The target is a putative amidophosphoribosyltransferase from Lewinellaceae, or possibly one domain of it: MEVKIACPKCDWEPDGHKHWICDNCSTVFDTFETTGICPSCKKQFKDTECISCTKLSPHLDWYRNLDDWLMEQLAKIRERILADTE

The starting binder is a 123-residue nanobody: EVQLVESGGRLVRTGGSLRLSCAASGFTFSTYIMGWFRQAPGKEREVVAAQNGKTGRAMHASFVKGRFTISRDNAKNTVYLQMNSLKPEDTAVYYCAAHRPSSLQTLRGFAYWGQGTQVTVSS

Here is the predicted structure of the unmutated complex.
């Protein structure tokens, strides 16, 4: 299972381009590369505006299947460690 | 009415320097994010530099880092782009733009644009 990044309201998928601008320092960045953090001044943005539908959504809501993916990664790590103890 | 008027674009040789100016009117200049964009033939418009009027903080695109500097003079309602060590790849129309202070986190919030000024860098 993979984490999918898409707008919670219109399903627009980020395209890897720098569409966002920090209102503190004017840095233009890709907010999904930095998980909502301005790479220059380190301001954390809790909400992210969609370029397609222009609506704000909590940044975390853009990451679909995140909880399931994390559990899958932890299961893989646990399995690897336990195999080495035998 | 909001007006942004660029000036200073001209032909310069590789390695040369040039200063662009953008005179602004019709809005509270000191609080706006001002930006410089460029567009070369056949390419999409791209951000070169931006500066927040409230905080004074500026960004410069990585492809111009160390060569170009954005600045502003609030008394003259003017934003500048100092361009040093110019390369043929810098040839483009340069646009001044203003970002509304009121909300949008994206580049779509640059709502006001100048007419552009041509910069040409010869070999």
């Amino acid at each position: 299972m993979e984490v999918k990044i898409a707008c919670p309201k219109c399903d627009w998928e980020p395209d890897g381009h720098k569409h966002w601008i920090c209102d503190n320092c004017s840095t233009v960045f890709d907010t999904f590369e930095t998980t909502g953090i301005c790479p220059s001044c380190k301001k954390q943005f809790k909400d992210t505006e969609c370029i397609s539908c222009t609506k704000l959504s909590p940044h975390l809501d853009w990451y679909r299947n995140l909880d399931d993916w994390l559990m899958e990664q932890l299961a893989k790590i646990r399995e690897r460690i336990l195999a080495d103890t035998e | 009415e909001v007006q942004l008027v660029e000036s200073g674009g001209r032909l310069v040789r590789t390695g040369g320097s040039l200063r662009l100016s953008c005179a602004a009117s019709g809005f509270t200049f000191s609080t706006y994010i001002m930006g410089w964009f460029r567009q070369a033939p056949g390419k999409e418009r791209e951000v070169v530099a931006a500066q927040n009027g409230k905080t004074g903080r500026a960004m410069h695109a990585s492809f111009v880092k160390g060569r170009f500097t954005i600045s502003r003079d609030n008394a003259k309602n003017t934003v500048y782009l100092q361009m040093n060590s110019l390369k043929p790849e810098d040839t483009a129309v340069y646009y001044c733009a203003a970002h509304r202070p009121s909300s949008l986190q994206t580049l779509r919030g640059f709502a006001y644009w100048g007419q552009g000024t041509q910069v040409t860098v010869s070999s």

Residues are numbered sequentially along each chain, without an antibody numbering scheme. Every structure and binding outcome here is a prediction from a modelled interface, and nothing is measured.

The site spans two stretches of strand and loop on the target, Lys18 to Val28 and Phe45 to Leu56. Of the nanobody's three binding loops, CDR1 touches target Ile21, CDR2 follows target Asp23 through Val28, and CDR3 bridges both stretches. Each variant is made from the best design so far, called the baseline, and compared with it.

## Variant 1: Arg57 to Thr

Binder Arg57, in CDR2, rests against target Cys25. Swapped into the baseline, threonine is predicted to impair binding. The model finds no reliable pose, so there are no new contacts to read. A short side chain that branches at its first carbon, the beta carbon, may fit this spot poorly.

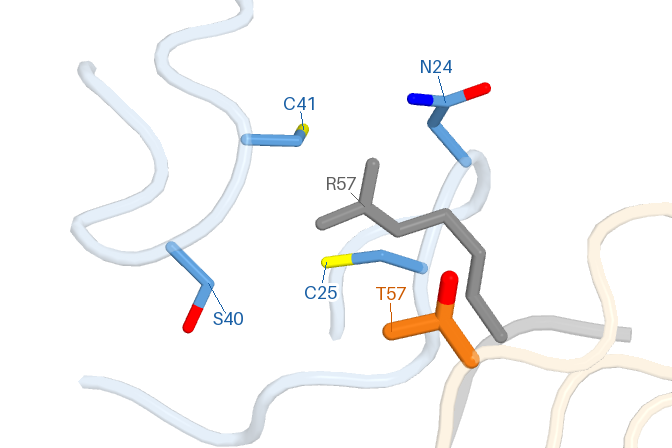
Arg57 to Thr near target Asn24 and Cys25, with the old side chain gray, the new one orange and target residues blue. Throughout, dashed lines are the polar contacts of just the one model drawn; the description keeps to bonds found in a majority of the models.

## Variant 2: Arg57 to Leu

The same arginine beside target Cys25 now becomes leucine. Placed in the baseline, this change shifts predicted binding favorably and is carried forward. Leu57 lies against target Asn24 as well as Cys25. Leucine is uncharged and branches farther out than threonine, which probably helps it cover this loop.

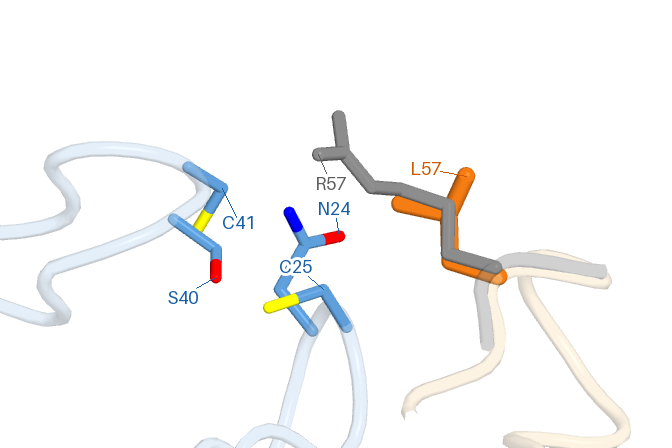
Arg57 to Leu beside target Asn24 and Cys25.

## Variant 3: Ile33 to His and Leu57 to Val

Binder Ile33, in CDR1, touches target Ile21, while Leu57 covers target Asn24 and Cys25. The computed outcome is a greatly destabilized complex, with no dependable pose. Polar histidine may be a poor partner for Ile21, and valine shortens the reach of position 57, but their effects cannot be separated here.

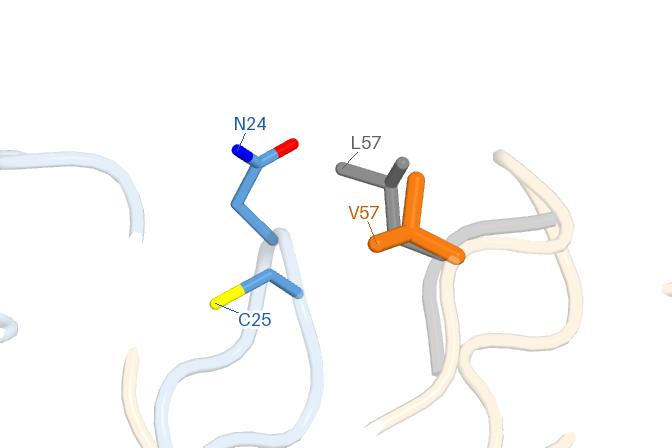
Leu57 to Val near target Asn24 and Cys25, with the variant laid onto the earlier design's pose.

## Variant 4: Thr106 to Ile

In the baseline, Thr106 of CDR3 sits against target Trp20, Glu49 and Ile51, and its backbone hydrogen-bonds to Glu49. With isoleucine in place, the target is predicted to be engaged far less well. No clear pose emerges. Isoleucine keeps the branching but replaces the hydroxyl with a larger, nonpolar group, so either bulk or lost polarity could be responsible.

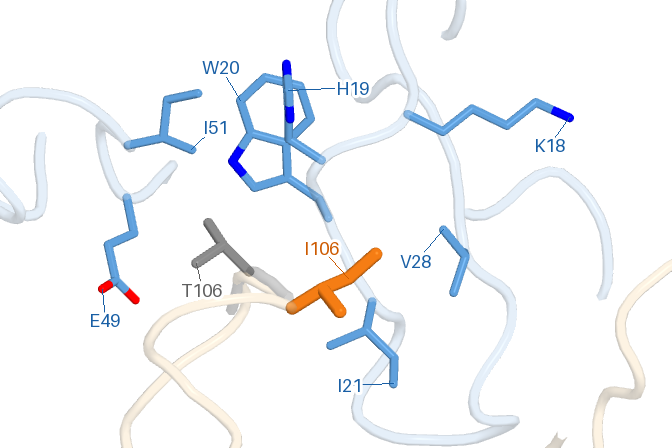
Thr106 to Ile among target Trp20, Glu49 and Ile51.

## Variant 5: Leu57 to Asp

Aspartate replaces the binder leucine lying over target Asn24 and Cys25. In the prediction, this mutant looks like a large step backward, and its placement is uncertain. The two side chains are similar in shape, which suggests that the trouble is a negative charge that must shed water to approach the loop.

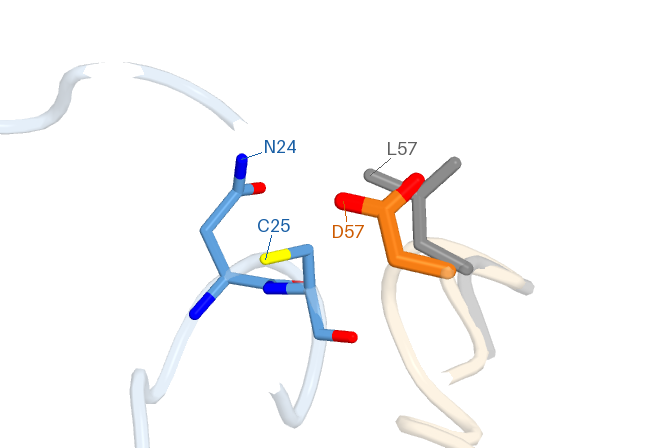
Leu57 to Asp, superimposed on the earlier design's pose beside target Asn24 and Cys25.

## Variant 6: Thr55 to Val and Phe110 to Leu

Thr55, in CDR2, touches target Asn24 and hydrogen-bonds to its backbone, while Phe110, in CDR3, leans on target Ile21. When both changes enter the baseline, predicted binding is greatly weakened. The model offers no trustworthy pose. Valine has no hydroxyl to donate that bond, and leucine presents less surface than phenylalanine, so either loss may matter.

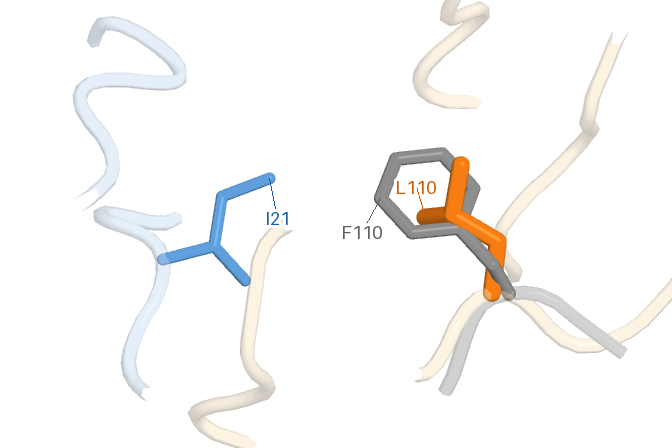
Phe110 to Leu near target Ile21, with the variant overlaid on the earlier design's pose.

## Variant 7: Thr106 to Leu

This change removes the binder threonine that meets target Trp20, Glu49 and Ile51. Swapped in, leucine is predicted to impair binding.

Leu106 instead contacts target His19 and Val28 and pairs its backbone with that of His19, as binder Leu107 does in the baseline. Likewise, binder Leu104 takes over from Gln105 the backbone bond to target Ile21, and Gln105 loses its bond to target Asp47. CDR3 appears to slip by one residue, perhaps because the space for threonine cannot hold a larger hydrophobic group.

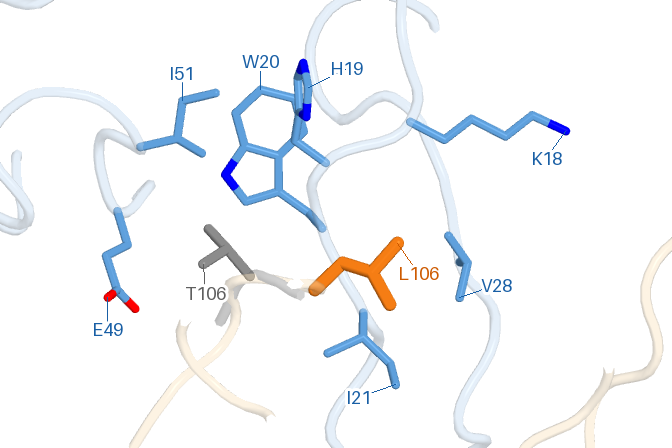
Thr106 to Leu with target His19, Trp20, Val28 and Glu49.

## Variant 8: Gln105 to His

Gln105, in CDR3, uses its backbone to hydrogen-bond with target Ile21 and Glu49, and its side chain to reach the backbone of target Asp47 and Glu49. Histidine here shifts predicted binding very unfavorably, leaving no settled pose. A rigid ring probably cannot place its polar atoms where glutamine's flexible arm places its amide.

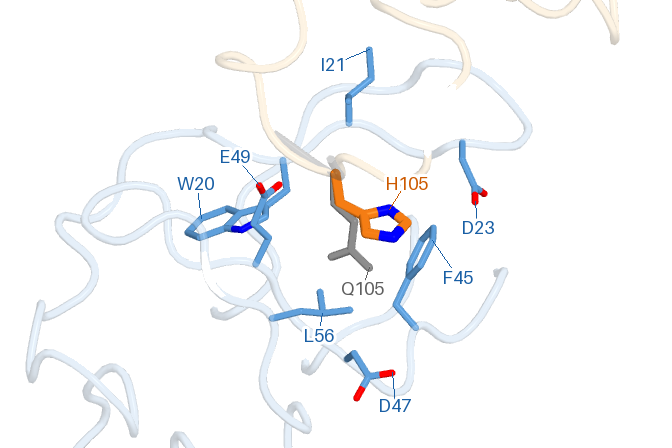
Gln105 to His near target Ile21, Asp47 and Glu49.

## Variant 9: Gln51 to Ile and Leu57 to Gly

In CDR2, Gln51 only grazes target Ser26, and Leu57 covers target Asn24 and Cys25. Together the changes leave the complex's predicted stability about the same, so neither is kept.

The new isoleucine also just brushes Ser26. Gly57 gives up the leucine's packing but makes a backbone hydrogen bond to Ser26, and binder Leu107 gains contact with target His19. These gains may offset the loss, although glycine is not tested alone.

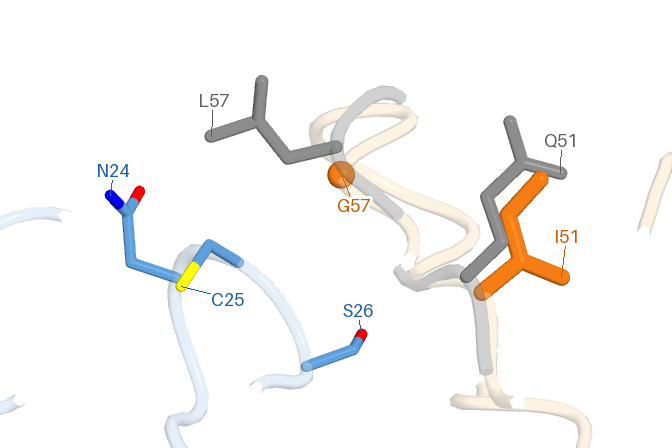
Leu57 to Gly and Gln51 to Ile beside target Asn24, Cys25 and Ser26.

## Variant 10: Met59 to Asn and Leu107 to Tyr

Met59, in CDR2, lies along target Ser26, Thr27 and Val28. Leu107, in CDR3, also touches Val28 and shares a backbone hydrogen bond with target His19. With both changes in place, modelled engagement is far worse, and no convincing pose results. Asparagine may cover too little of the strand, or tyrosine may be too large.

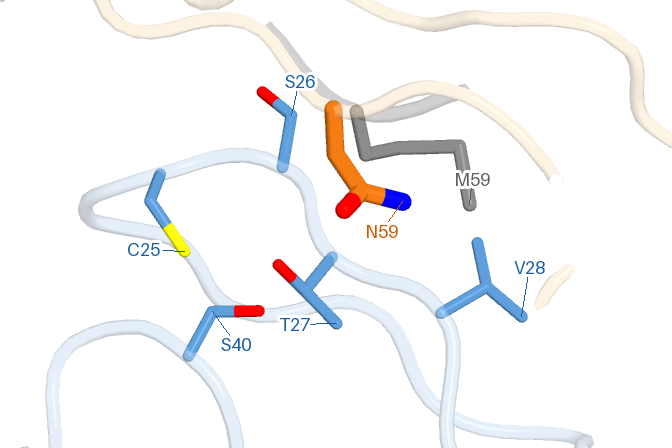
Met59 to Asn along target Ser26, Thr27 and Val28.

## Variant 11: Ile33 to Leu and Asn52 to Pro

Binder Ile33 contacts target Ile21. Asn52, in CDR2, hydrogen-bonds to the backbone of target Asp23 and Asn24, and through its own backbone to target Ser26. This mutant looks like a major setback for predicted binding, and the model cannot place it reliably. Proline lacks both a side-chain amide and a backbone NH, making it a plausible cause, though Leu33 may contribute.

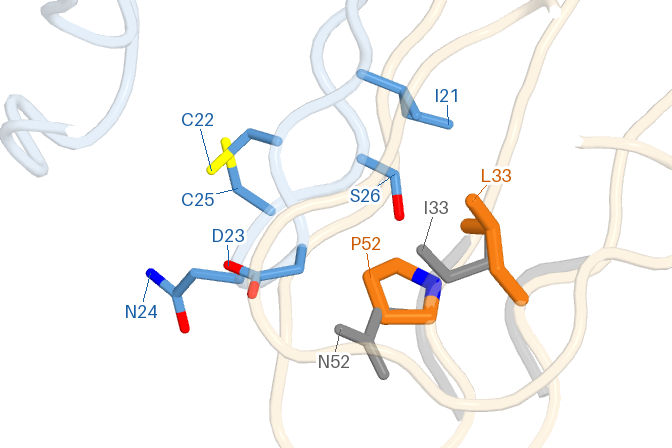
Asn52 to Pro and Ile33 to Leu, laid onto the earlier design's pose near target Ile21, Asp23, Asn24 and Ser26.

## Variant 12: Thr55 to Gln

Binder Thr55 rests on target Asn24 and bonds to its backbone. When glutamine is introduced, predicted binding is weakened and the pose becomes uncertain. Glutamine can donate hydrogen bonds too, but it probably overshoots a partner that a short hydroxyl side chain reaches easily.

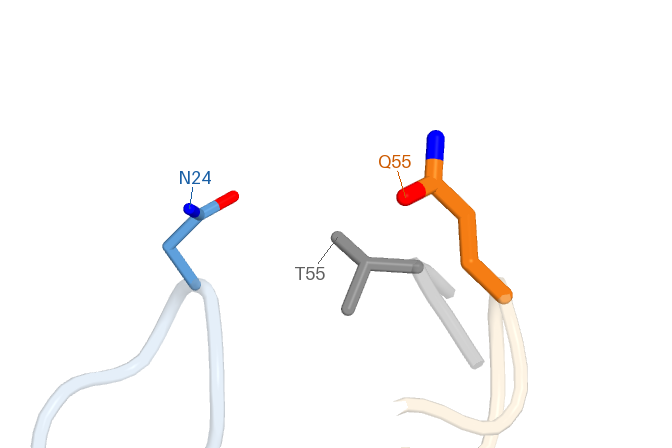
Thr55 to Gln beside target Asn24.

## Variant 13: Arg100 to Asp

Arg100, in CDR3, makes no lasting contact with the target. Swapped into the baseline, aspartate boosts predicted binding and is kept alongside Leu57.

Asp100 has no steady target contact either, and the only gain is packing between binder Gln105 and target Glu49. The contacts do not really explain the result, though reversing the charge might influence the loop's shape.

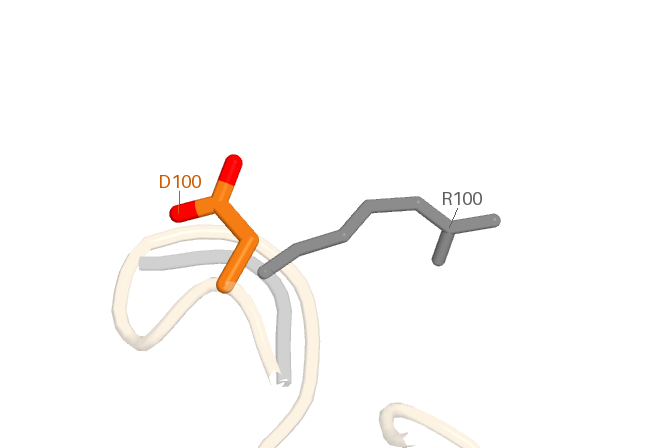
Arg100 to Asp, with no target residue close enough to be drawn.

## Variant 14: Leu57 to Val

Valine, this time alone, replaces the binder leucine over target Asn24 and Cys25. It shifts predicted binding unfavorably. Val57 reaches only Cys25, binder Asn52 and Thr55 each lose a contact with Asn24, and binder His99 loses touch with target Ile21. As with threonine, a short beta-branched side chain seems to sit badly here.

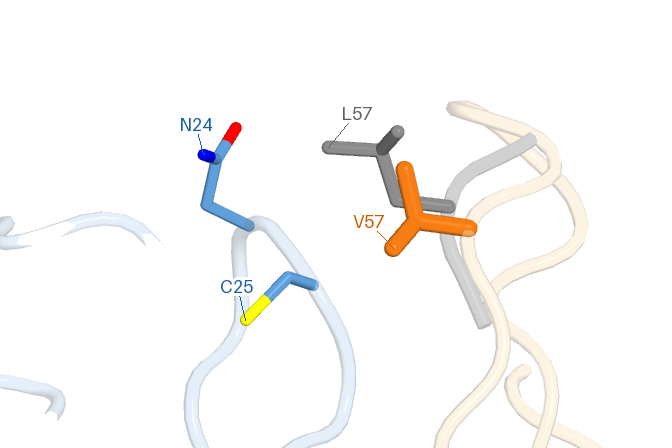
Leu57 to Val next to target Asn24 and Cys25.

## Variant 15: Ala50 to His and Gln105 to Asn

Ala50, in CDR2, lightly brushes target Ser26. Binder Gln105 bonds to target Ile21, Asp47 and Glu49, and in this baseline also rests against Glu49 and Leu56. The predicted outcome is a much less stable complex, without a well-defined pose. Asparagine may fall one carbon short of the target backbone, and histidine may crowd the space that alanine occupies.

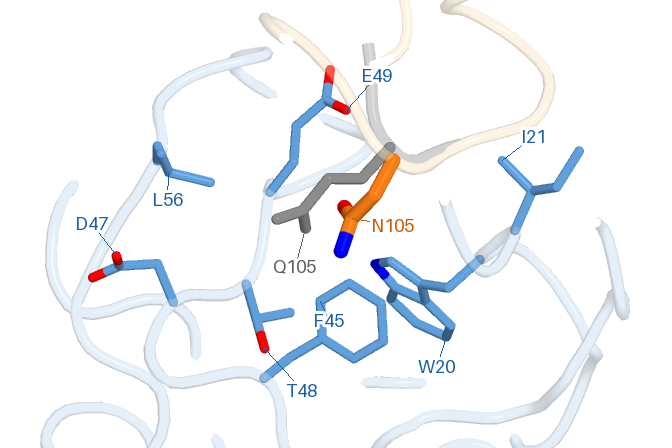
Gln105 to Asn among target Ile21, Asp47, Glu49 and Leu56.

## Variant 16: Leu57 to Gln and Leu107 to Ile

Binder Leu57 covers target Asn24 and Cys25, while Leu107 touches target Val28 and bonds to the backbone of His19. With both replaced, the target is expected to be engaged far more weakly.

Gln57 contacts only Cys25, and binder Asn52 loses its bond to Asn24. Ile107 keeps the leucine's contacts and adds packing against His19. The visible losses are in CDR2, but they are modest for so large a drop, and neither change is isolated.

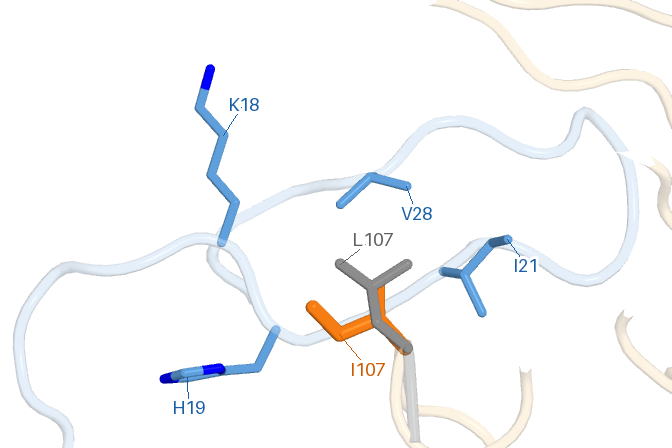
Leu107 to Ile near target His19, Ile21 and Val28.

## Variant 17: Leu107 to Phe

An aromatic ring replaces the binder leucine next to target His19 and Val28. Judged by the model, this mutant looks like a long step backward, with no credible pose. Phenylalanine is also hydrophobic, so size or shape is the likely problem, and crowding could disturb the backbone bond to His19.

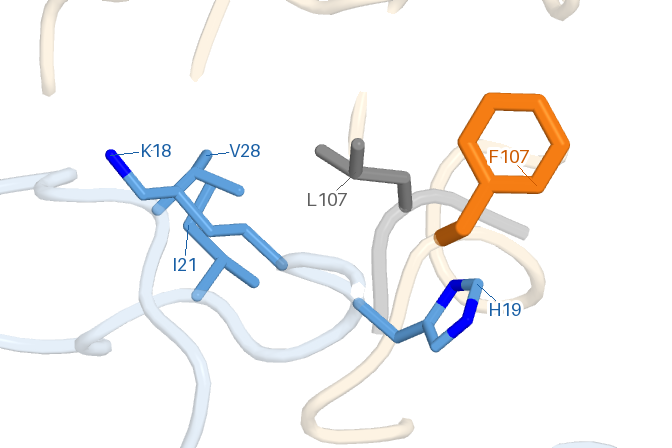
Leu107 to Phe beside target His19, Ile21 and Val28.

## Variant 18: Leu107 to Val

The same leucine, touching target Val28 and bonded to His19, becomes the smaller valine. When this is introduced, predicted binding is weakened. Val107 retains both contacts and adds packing against His19, so the contacts alone do not explain the decline. Leucine may simply fill the space more snugly.

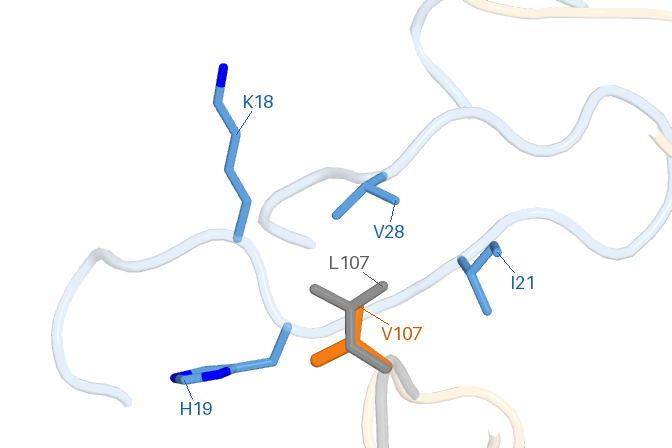
Leu107 to Val with target His19, Ile21 and Val28.

## Variant 19: Met59 to His and Leu104 to Gly

Binder Met59 runs along target Ser26, Thr27 and Val28, and Leu104, in CDR3, leans on target Glu49. Swapped in together, the changes boost predicted binding, and both are kept.

His59 covers the same residues as methionine, while Gly104 hardly reaches Glu49. Binder Leu57 gains a backbone bond to target Ser26, and binder Pro101 meets target Asp23, although His99 loses contact with target Ile21. Binder Thr106 now bonds to Glu49 through its side chain instead of its backbone. Glycine may let CDR3 settle differently, or histidine may suit the partly polar strand, but the credit belongs to the pair.

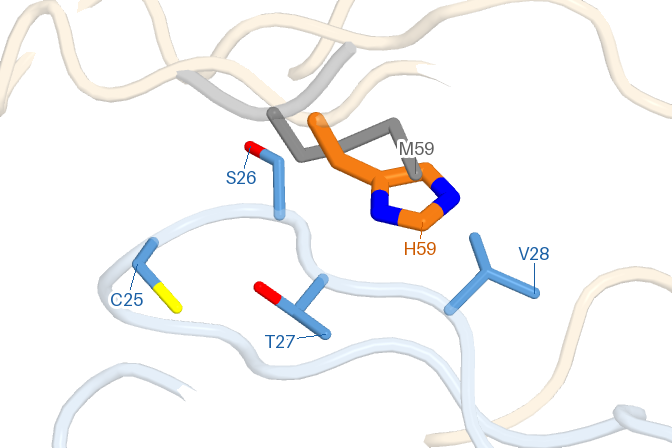
Met59 to His along target Ser26, Thr27 and Val28.

## The best design and what the target wants

The best design combines Arg57 to Leu, Met59 to His, Arg100 to Asp and Leu104 to Gly. It is predicted to bind far better than the start, with a confidently modelled interface.

Its sequence is: EVQLVESGGRLVRTGGSLRLSCAASGFTFSTYIMGWFRQAPGKEREVVAAQNGKTGLAHHASFVKGRFTISRDNAKNTVYLQMNSLKPEDTAVYYCAAHDPSSGQTLRGFAYWGQGTQVTVSS

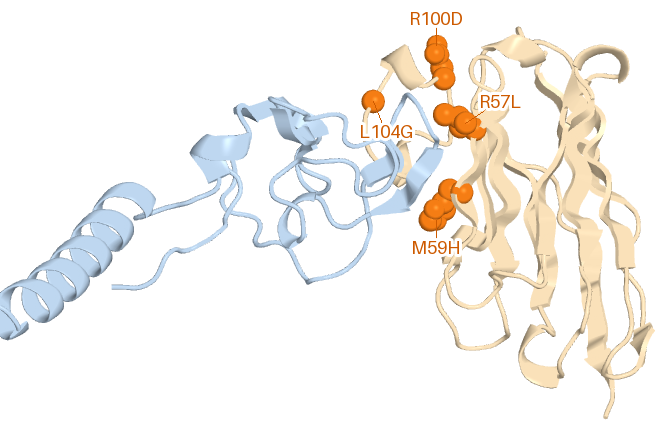
The whole final complex, with the target pale blue, the binder pale orange and side chains that differ from the start as orange spheres.

The predictions favor a binder that hydrogen-bonds to the target's exposed backbone while covering its hydrophobic Ile21 and Val28. In CDR3, that means the long amide of Gln105, the small polar Thr106, and Leu107, which outperforms both valine and phenylalanine. Binder Ile33 and Phe110 supply nonpolar cover for target Ile21, though they are changed only in pairs with other positions. Framework Val47 on target Val28 and binder Arg108 on target Ile51 also take part but are untested.

In CDR2, the models favor short hydrogen-bonding side chains at 52 and 55, with the cleaner evidence for Thr55, and leucine at 57 over target Asn24 and Cys25. They also prefer His59 and Gly104 as a pair, and aspartate over arginine at 100, away from direct contact.

The predictions argue against charged or beta-branched residues at binder position 57, larger hydrophobic residues at 106, aromatic rings at 107, and changes that disturb the hydrogen bonds from Asn52, Thr55 and Gln105 to the target's backbone.